Substitutions in a minibinder against a GNAT family N-acetyltransferase

The starting design is a 64-residue minibinder directed at a GNAT family N-acetyltransferase from Pseudomonadaceae. Every structure and binding outcome here comes from prediction, with nothing measured experimentally.

Target sequence: MKARDAHQVWAVGAPDIQACACIQPLTDGNGHWLTSLFVDPTVRNQGLAGRLLSQMRLAVSGSIWLFCRPELADLYHHHGYQITGNLPESLASKLQRYRREKDLIALVNLG

Starting binder: MKKVKIRLEKDMSEREKRSLAKLMAMGIFEDGENEVEIIMELDENSEERYYVYKDGDEVIVEKL

Structure prediction before any mutation:
């Protein structure tokens, strides 16, 4: 089962990839979970994260959920994400586990 | 060792796949890992695997 649940990847840049992120559908609700957003440090602040977020928003329907450090909330808010305390149970469980080691909040883009 | 499986949306050259594996690994390394296997599904019956690790200040990509 796990080998069939590959994350769908988006990437920007060629032939040297400059930014990437992953998305996968949730099984316990209508929505998707966005993870692994990363921009090459040498090309940060050029709007690449925003391009990825826009591409993924357009590619899937329904809510997109993500976790981030609190200081990044304004970045995601600019792209239509808002802080939420109301999560699908599978994501709430993951967030609880991650918070043992990291200061994370959950955001959602309702679409 | 952490393993991340991804499905590629489009055809990518070997150079692009290595670059993607490296970039994904760099993000994972910021979470405290020092090695990762990136498994890229090309279609339902084929995959390519990239082992990525830190060697000093360098990030090394090896196709398995």
């Amino acid at each position: 089962m796990k080998a069939r649940d590959a994350h769908q990847v988006w990437a920007v840049g060629a032939p040297d990839i400059q930014a990437c992120a992953c998305i996968q559908p949730l099984t316990d609700g209508n929505g998707h979970w966005l993870t692994s957003l990363f921009v090459d440090p040498t090309v940060r602040n050029q709007g690449l994260a925003g391009r990825l977020l826009s591409q993924m928003r357009l590619a899937v329907s329904g809510s997109i959920w993500l976790f981030c450090r609190p200081e990044l909330a304004d970045l995601y808010h600019h792209h239509g994400y808002q802080i939420t305390g109301n999560l699908p149970e599978s994501l709430a469980s993951k967030l609880q586990r991650y918070r043992r080691e990291k200061d994370l909040i959950a955001l959602v883009n309702l679409g | 060792m952490k393993k991340v499986k991804i499905r590629l949306e489009k055809d990518m050259s070997e150079r692009e796949k290595r670059s993607l594996a490296k970039l994904m690994a760099m993000g994972i390394f910021e979470d405290g890992e020092n090695e990762v296997e990136i498994i890229m599904e090309l279609d339902e019956n084929s995959e390519e695997r990239y082992y990525v690790y830190k060697d000093g200040d360098e990030v090394i990509v090896e196709k398995l």

The binder's first strand runs along target Ala6 to Val9, with binder Arg7 pairing backbone to backbone with target His7. Its first helix lays Ser19, Leu20, Leu23 and Met26 across target Ile17 to Cys20 and Phe38. Binder Arg15, Glu30 and Asp31 form salt bridges with target Asp16, Arg44 and Lys102, respectively. Each mutant alters the binder and is compared with the reference, the best design so far.

With glutamate 16 to valine and methionine 26 to threonine, computed binding goes down sharply. The old side chains rest on target Pro15 and Phe38, respectively. Both replacements are shorter and beta-branched, which may cost reach and helix stability, but the mutant cannot be placed reliably enough to read its contacts.

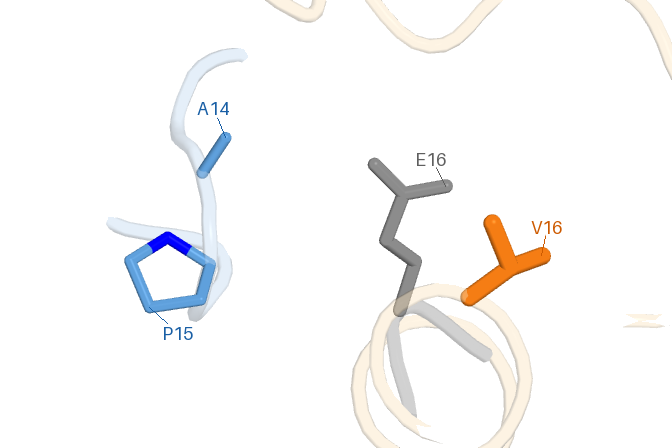
Glutamate 16 to valine near target Ala14 and Pro15, with the old side chain gray, the new one orange and target residues blue. Throughout, dashed lines are the polar contacts of just the one model drawn; a bond that most other predictions lack is treated as absent in the text.

Glutamate 16 to glutamine, with glutamate 48 to arginine, leaves computed binding about level. Gln16 leans on target Ile17 instead of Pro15, and position 48 makes no lasting contact either way. The charge at 16 appears dispensable.

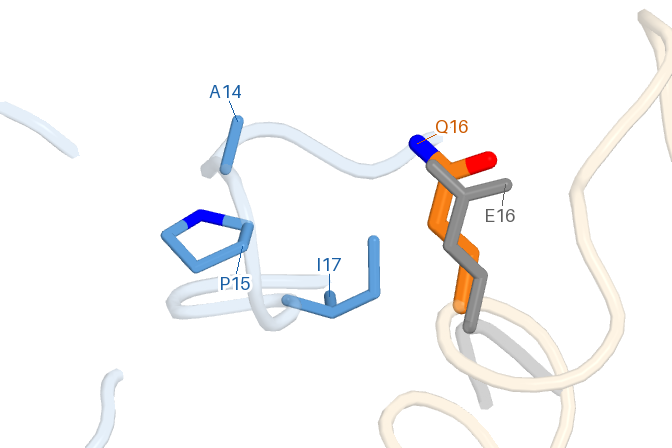
Glutamate 16 to glutamine beside target Pro15 and Ile17.

Arginine 7 to lysine and leucine 8 to methionine make little difference to computed binding. Lys7 keeps the contacts with target Ala6 and His7 and extends the backbone pairing to Val9. Met8 settles against that valine, which leucine only grazes. These additions bring no evident benefit.

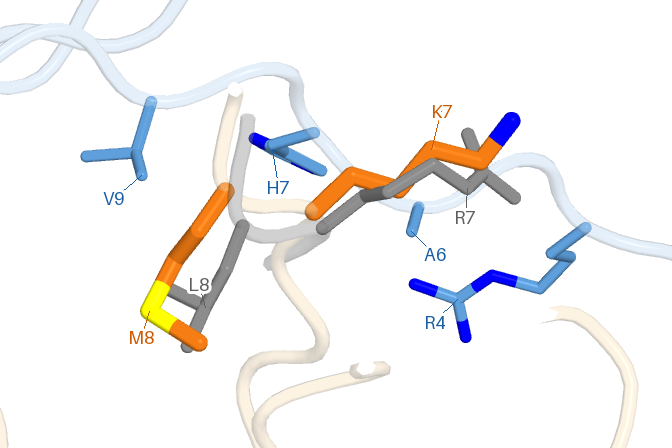
Arginine 7 to lysine and leucine 8 to methionine along target Ala6, His7 and Val9.

When methionine 12 to tryptophan accompanies glycine 27 to tryptophan, computed binding goes down. Trp12 adds target Ala11 to the existing Ile17 contact, and Trp27 reaches target Ser36 and Phe38, where glycine has almost no contact. The contacts do not explain the loss, though the bulky rings may be hard to accommodate.

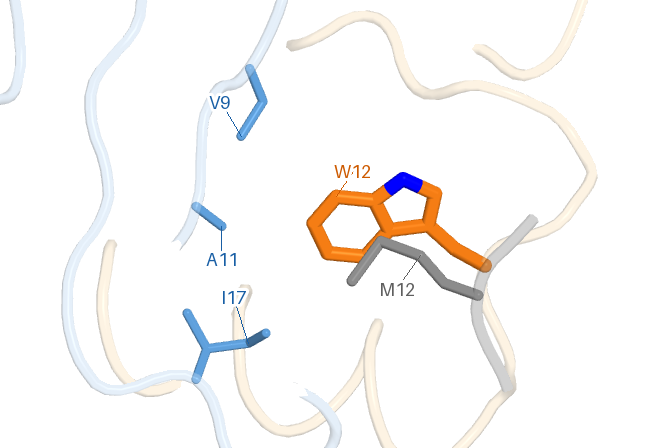
Methionine 12 to tryptophan near target Ala11 and Ile17.

Computed binding goes down steeply with arginine 7 to threonine and methionine 26 to valine. Thr7 keeps the backbone bond to target His7 but leaves Ala6. Val26 loses target Phe38, and binder Leu23 slips off target Gln18. A long, flexible methionine plausibly reaches the aromatic ring better, although Thr7 may share the blame.

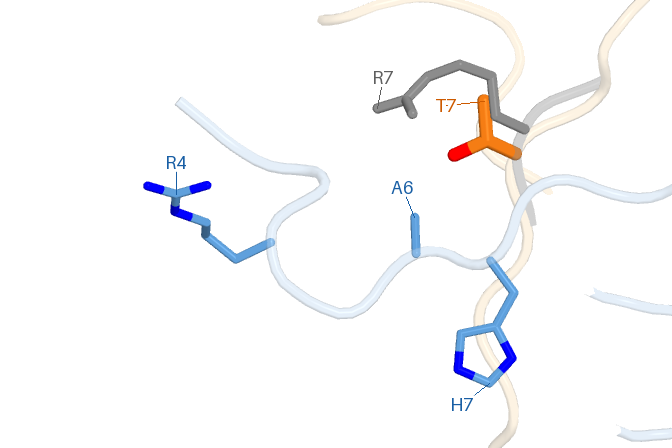
Arginine 7 to threonine beside target Ala6 and His7.

Glutamate 9 to methionine plus glutamate 30 to glycine leaves computed binding essentially unchanged. Position 9 trades target Trp10 for Gln8, while Gly30 gives up target Phe38 and the Arg44 salt bridge. That bridge seems expendable, unless Met9 compensates.

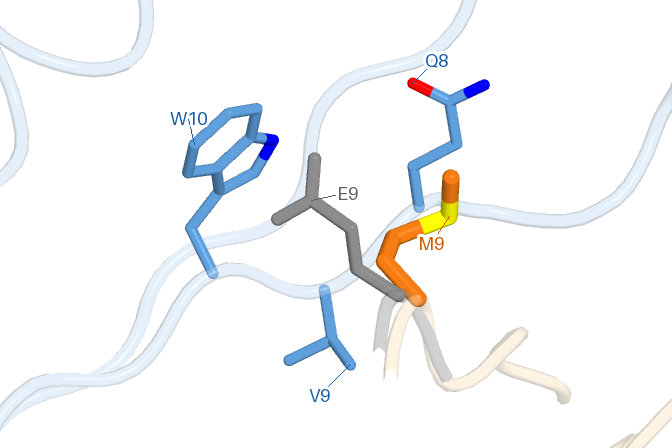
Glutamate 9 to methionine near target Gln8 and Trp10.

For isoleucine 6 to tyrosine with leucine 20 to tyrosine, computed binding goes down a long way. Tyr6 moves from target Val9 to Cys22, while Tyr20 keeps leucine's partners, target Val9, Ile17 and Cys20. Binder Leu8 and Met24 gain contacts, but Arg7 loses its backbone bond to target His7. The rings may be prying the paired strands apart.

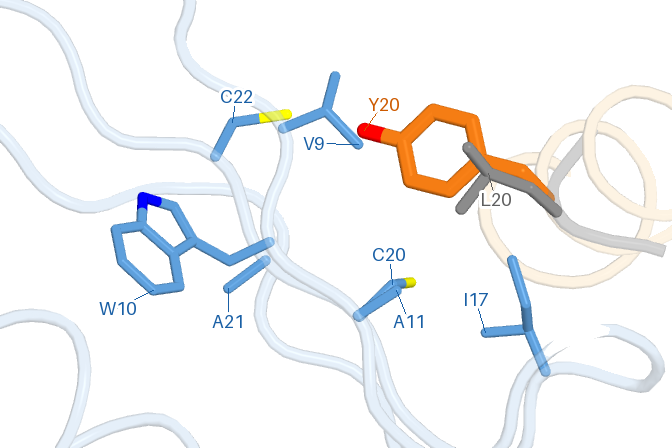
Leucine 20 to tyrosine among target Val9, Ile17 and Cys20.

Glutamate 16 to aspartate and leucine 23 to valine send computed binding far down. Asp16 only brushes target Pro15 and Ile17. Val23 retains most of leucine's broad patch but loses target Asp40, and binder Ser19 loses its contact with target Asp16. Either shortening could loosen the helix's fit.

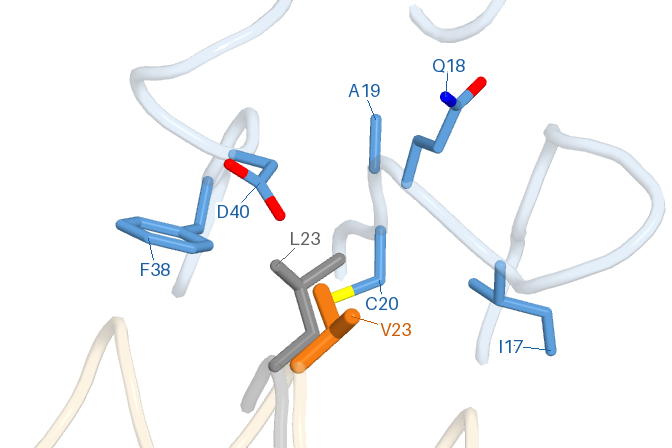
Leucine 23 to valine over target Ile17 to Cys20, Phe38 and Asp40.

With serine 19 to tryptophan and glutamate 41 to glutamine, computed binding goes down heavily. Ser19 nestles against target Asp16 and Ile17, hydrogen bonding to the latter's backbone, whereas Glu41 just skims target Ala3 and Ala6. No dependable arrangement emerges for the mutant. Tryptophan probably overfills the serine's space.

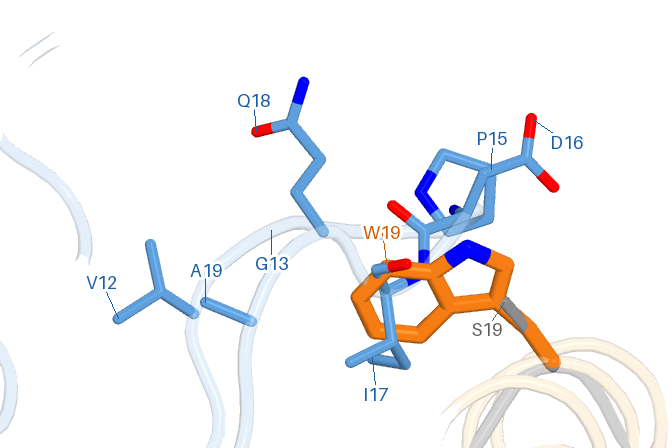
Serine 19 to tryptophan, overlaid on the reference pose, near target Asp16 and Ile17.

With glutamate 9 to histidine and lysine 10 to arginine, computed binding goes up. His9 stays against target Trp10 and adds a hydrogen bond to the target's Val9 backbone, plausibly extending the strand pairing. Arg10 lightly touches target Ala11 and Ile17, where lysine has no stable contact. Binder Met24 gains target Val9, though the Arg44 salt bridge lapses. This mutant becomes the reference.

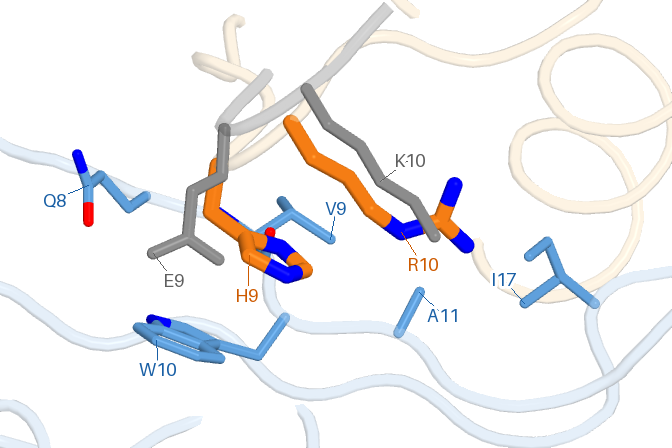
Glutamate 9 to histidine and lysine 10 to arginine near target Val9, Trp10, Ala11 and Ile17.

Arginine 10 to aspartate, paired with leucine 20 to methionine, takes computed binding down sharply. Asp10 makes no lasting contact. Met20 adds target Ala11 to leucine's partners, while binder Met24 leaves target Val9. The reversed charge or the altered shape at 20 could be responsible.

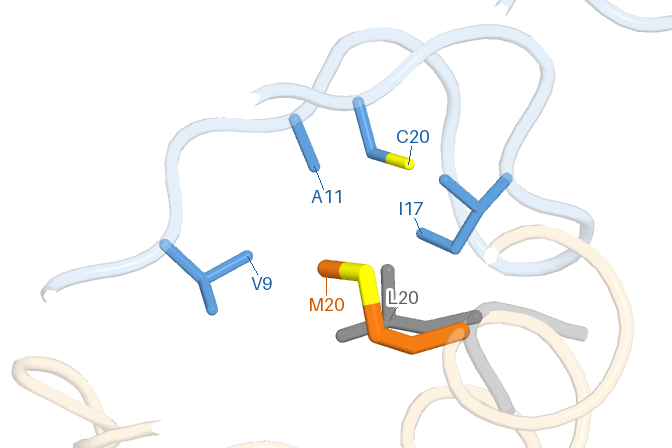
Leucine 20 to methionine among target Val9, Ala11, Ile17 and Cys20.

Isoleucine 6 to valine, paired with leucine 8 to proline, takes computed binding up. Val6 adds target His7 to its Val9 contact, and Pro8 sits against target Val9, which leucine scarcely reaches. Binder Glu16 and Ser19 regain contacts with target Pro15 and Ile17, respectively. Smaller side chains and a stiffer loop may seat the strand more closely. Both substitutions join His9 and Arg10 in the reference.

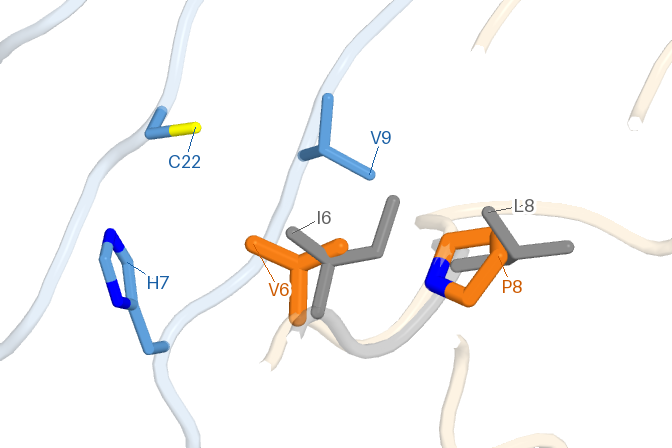
Isoleucine 6 to valine and leucine 8 to proline beside target His7 and Val9.

Computed binding goes far down with arginine 15 to histidine and leucine 20 to phenylalanine. His15 stays on target Pro15, but the salt bridge to Asp16 becomes a hydrogen bond. Phe20 adds target Ala11, yet binder Val6, Pro8 and Glu16 each lose a contact. As with tyrosine and methionine, a poorer fit at 20 may disturb the neighbours.

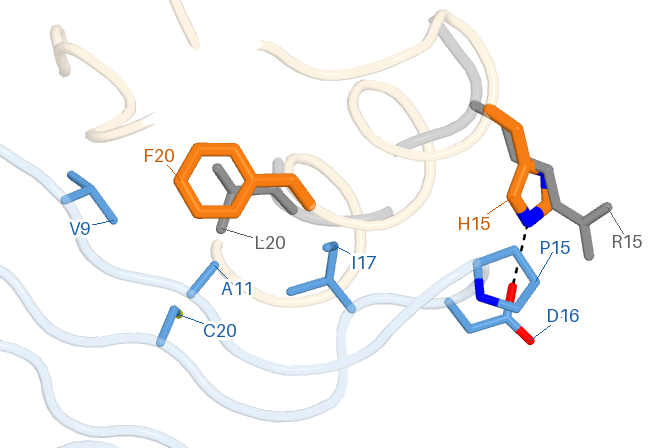
Leucine 20 to phenylalanine and arginine 15 to histidine near target Val9, Pro15, Asp16 and Ile17.

Under arginine 7 to tyrosine and histidine 9 to phenylalanine, computed binding goes down. The backbone bonds survive, Phe9 still meets target Trp10, and Tyr7 gains target Arg4 and Ala6. Binder Pro8 comes off target Val9, but otherwise the contacts offer little explanation.

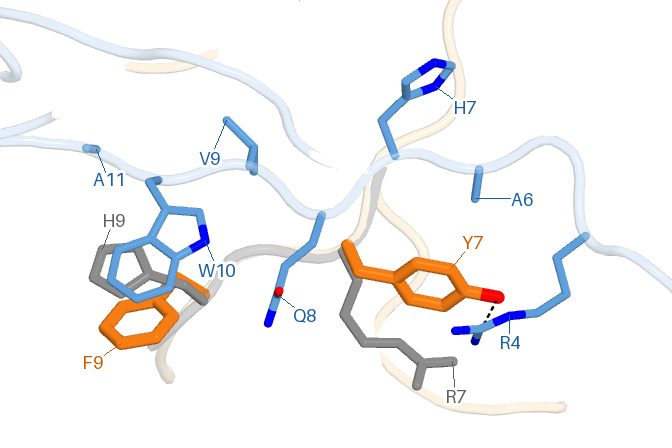
Arginine 7 to tyrosine and histidine 9 to phenylalanine along target Arg4, Ala6, Val9 and Trp10.

Arginine 7 to lysine with histidine 9 to glutamine holds computed binding roughly steady. Both keep their backbone bonds, and Gln9 touches target Gln8 as well as Trp10, while binder Met24 loses target Val9. The histidine ring itself seems unnecessary.

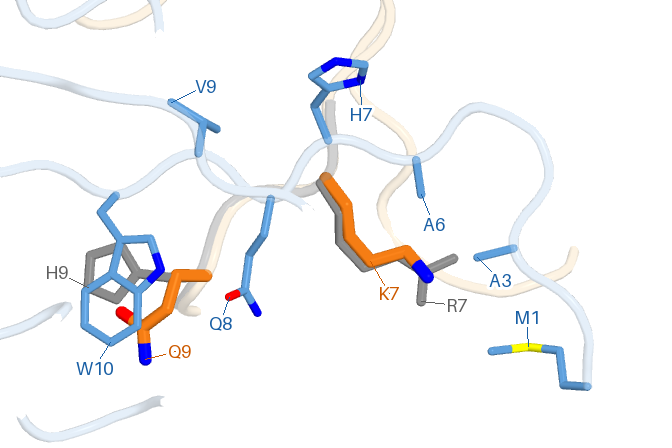
Arginine 7 to lysine and histidine 9 to glutamine along target His7 to Trp10.

After glutamate 16 to alanine and glutamate 44 to lysine, computed binding goes down greatly. Ala16 loses target Pro15 and Ile17, and the binder adopts a different pose. Position 44 has no steady contact in either form, so lost reach at 16 is the likelier cause, though the charge reversal could matter.

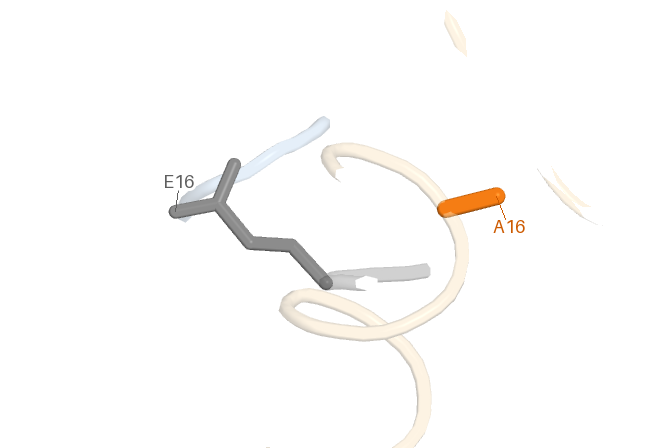
Glutamate 16 to alanine, with the reference binder overlaid on the new pose and no target residue close enough to draw.

The best design overall carries Val6, Pro8, His9 and Arg10. Its computed binding is far above the starting design's, and its interface is confidently predicted, with binder Arg10 hydrogen bonding to the backbone of target Gly13.

Final binder: MKKVKVRPHRDMSEREKRSLAKLMAMGIFEDGENEVEIIMELDENSEERYYVYKDGDEVIVEKL

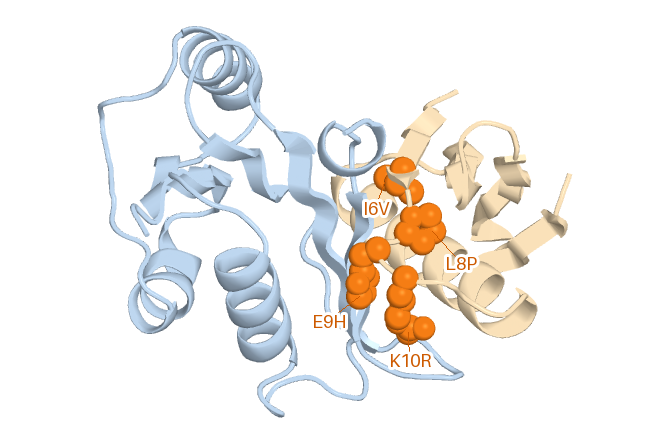
The final complex, with the target pale blue, the binder pale orange and side chains that differ from the start as orange spheres.

The predictions favor a binder strand that pairs with the backbone of target His7 and Val9, with compact nonpolar residues at binder positions 6 and 8, arginine or lysine at 7, histidine or glutamine at 9, and arginine at 10. On the helix, they favor Arg15 facing target Asp16, a long glutamate or glutamine at 16, a small serine at 19, leucines at 20 and 23 over the patch around target Ile17 and Cys20, and Met26 reaching target Phe38. The salt bridge to target Arg44 looks optional. They disfavor shortening binder positions 16, 23 or 26 and putting large rings at 6, 12, 19, 20 or 27, even where contacts multiply. Because the substitutions come in pairs, each single-position preference remains an inference.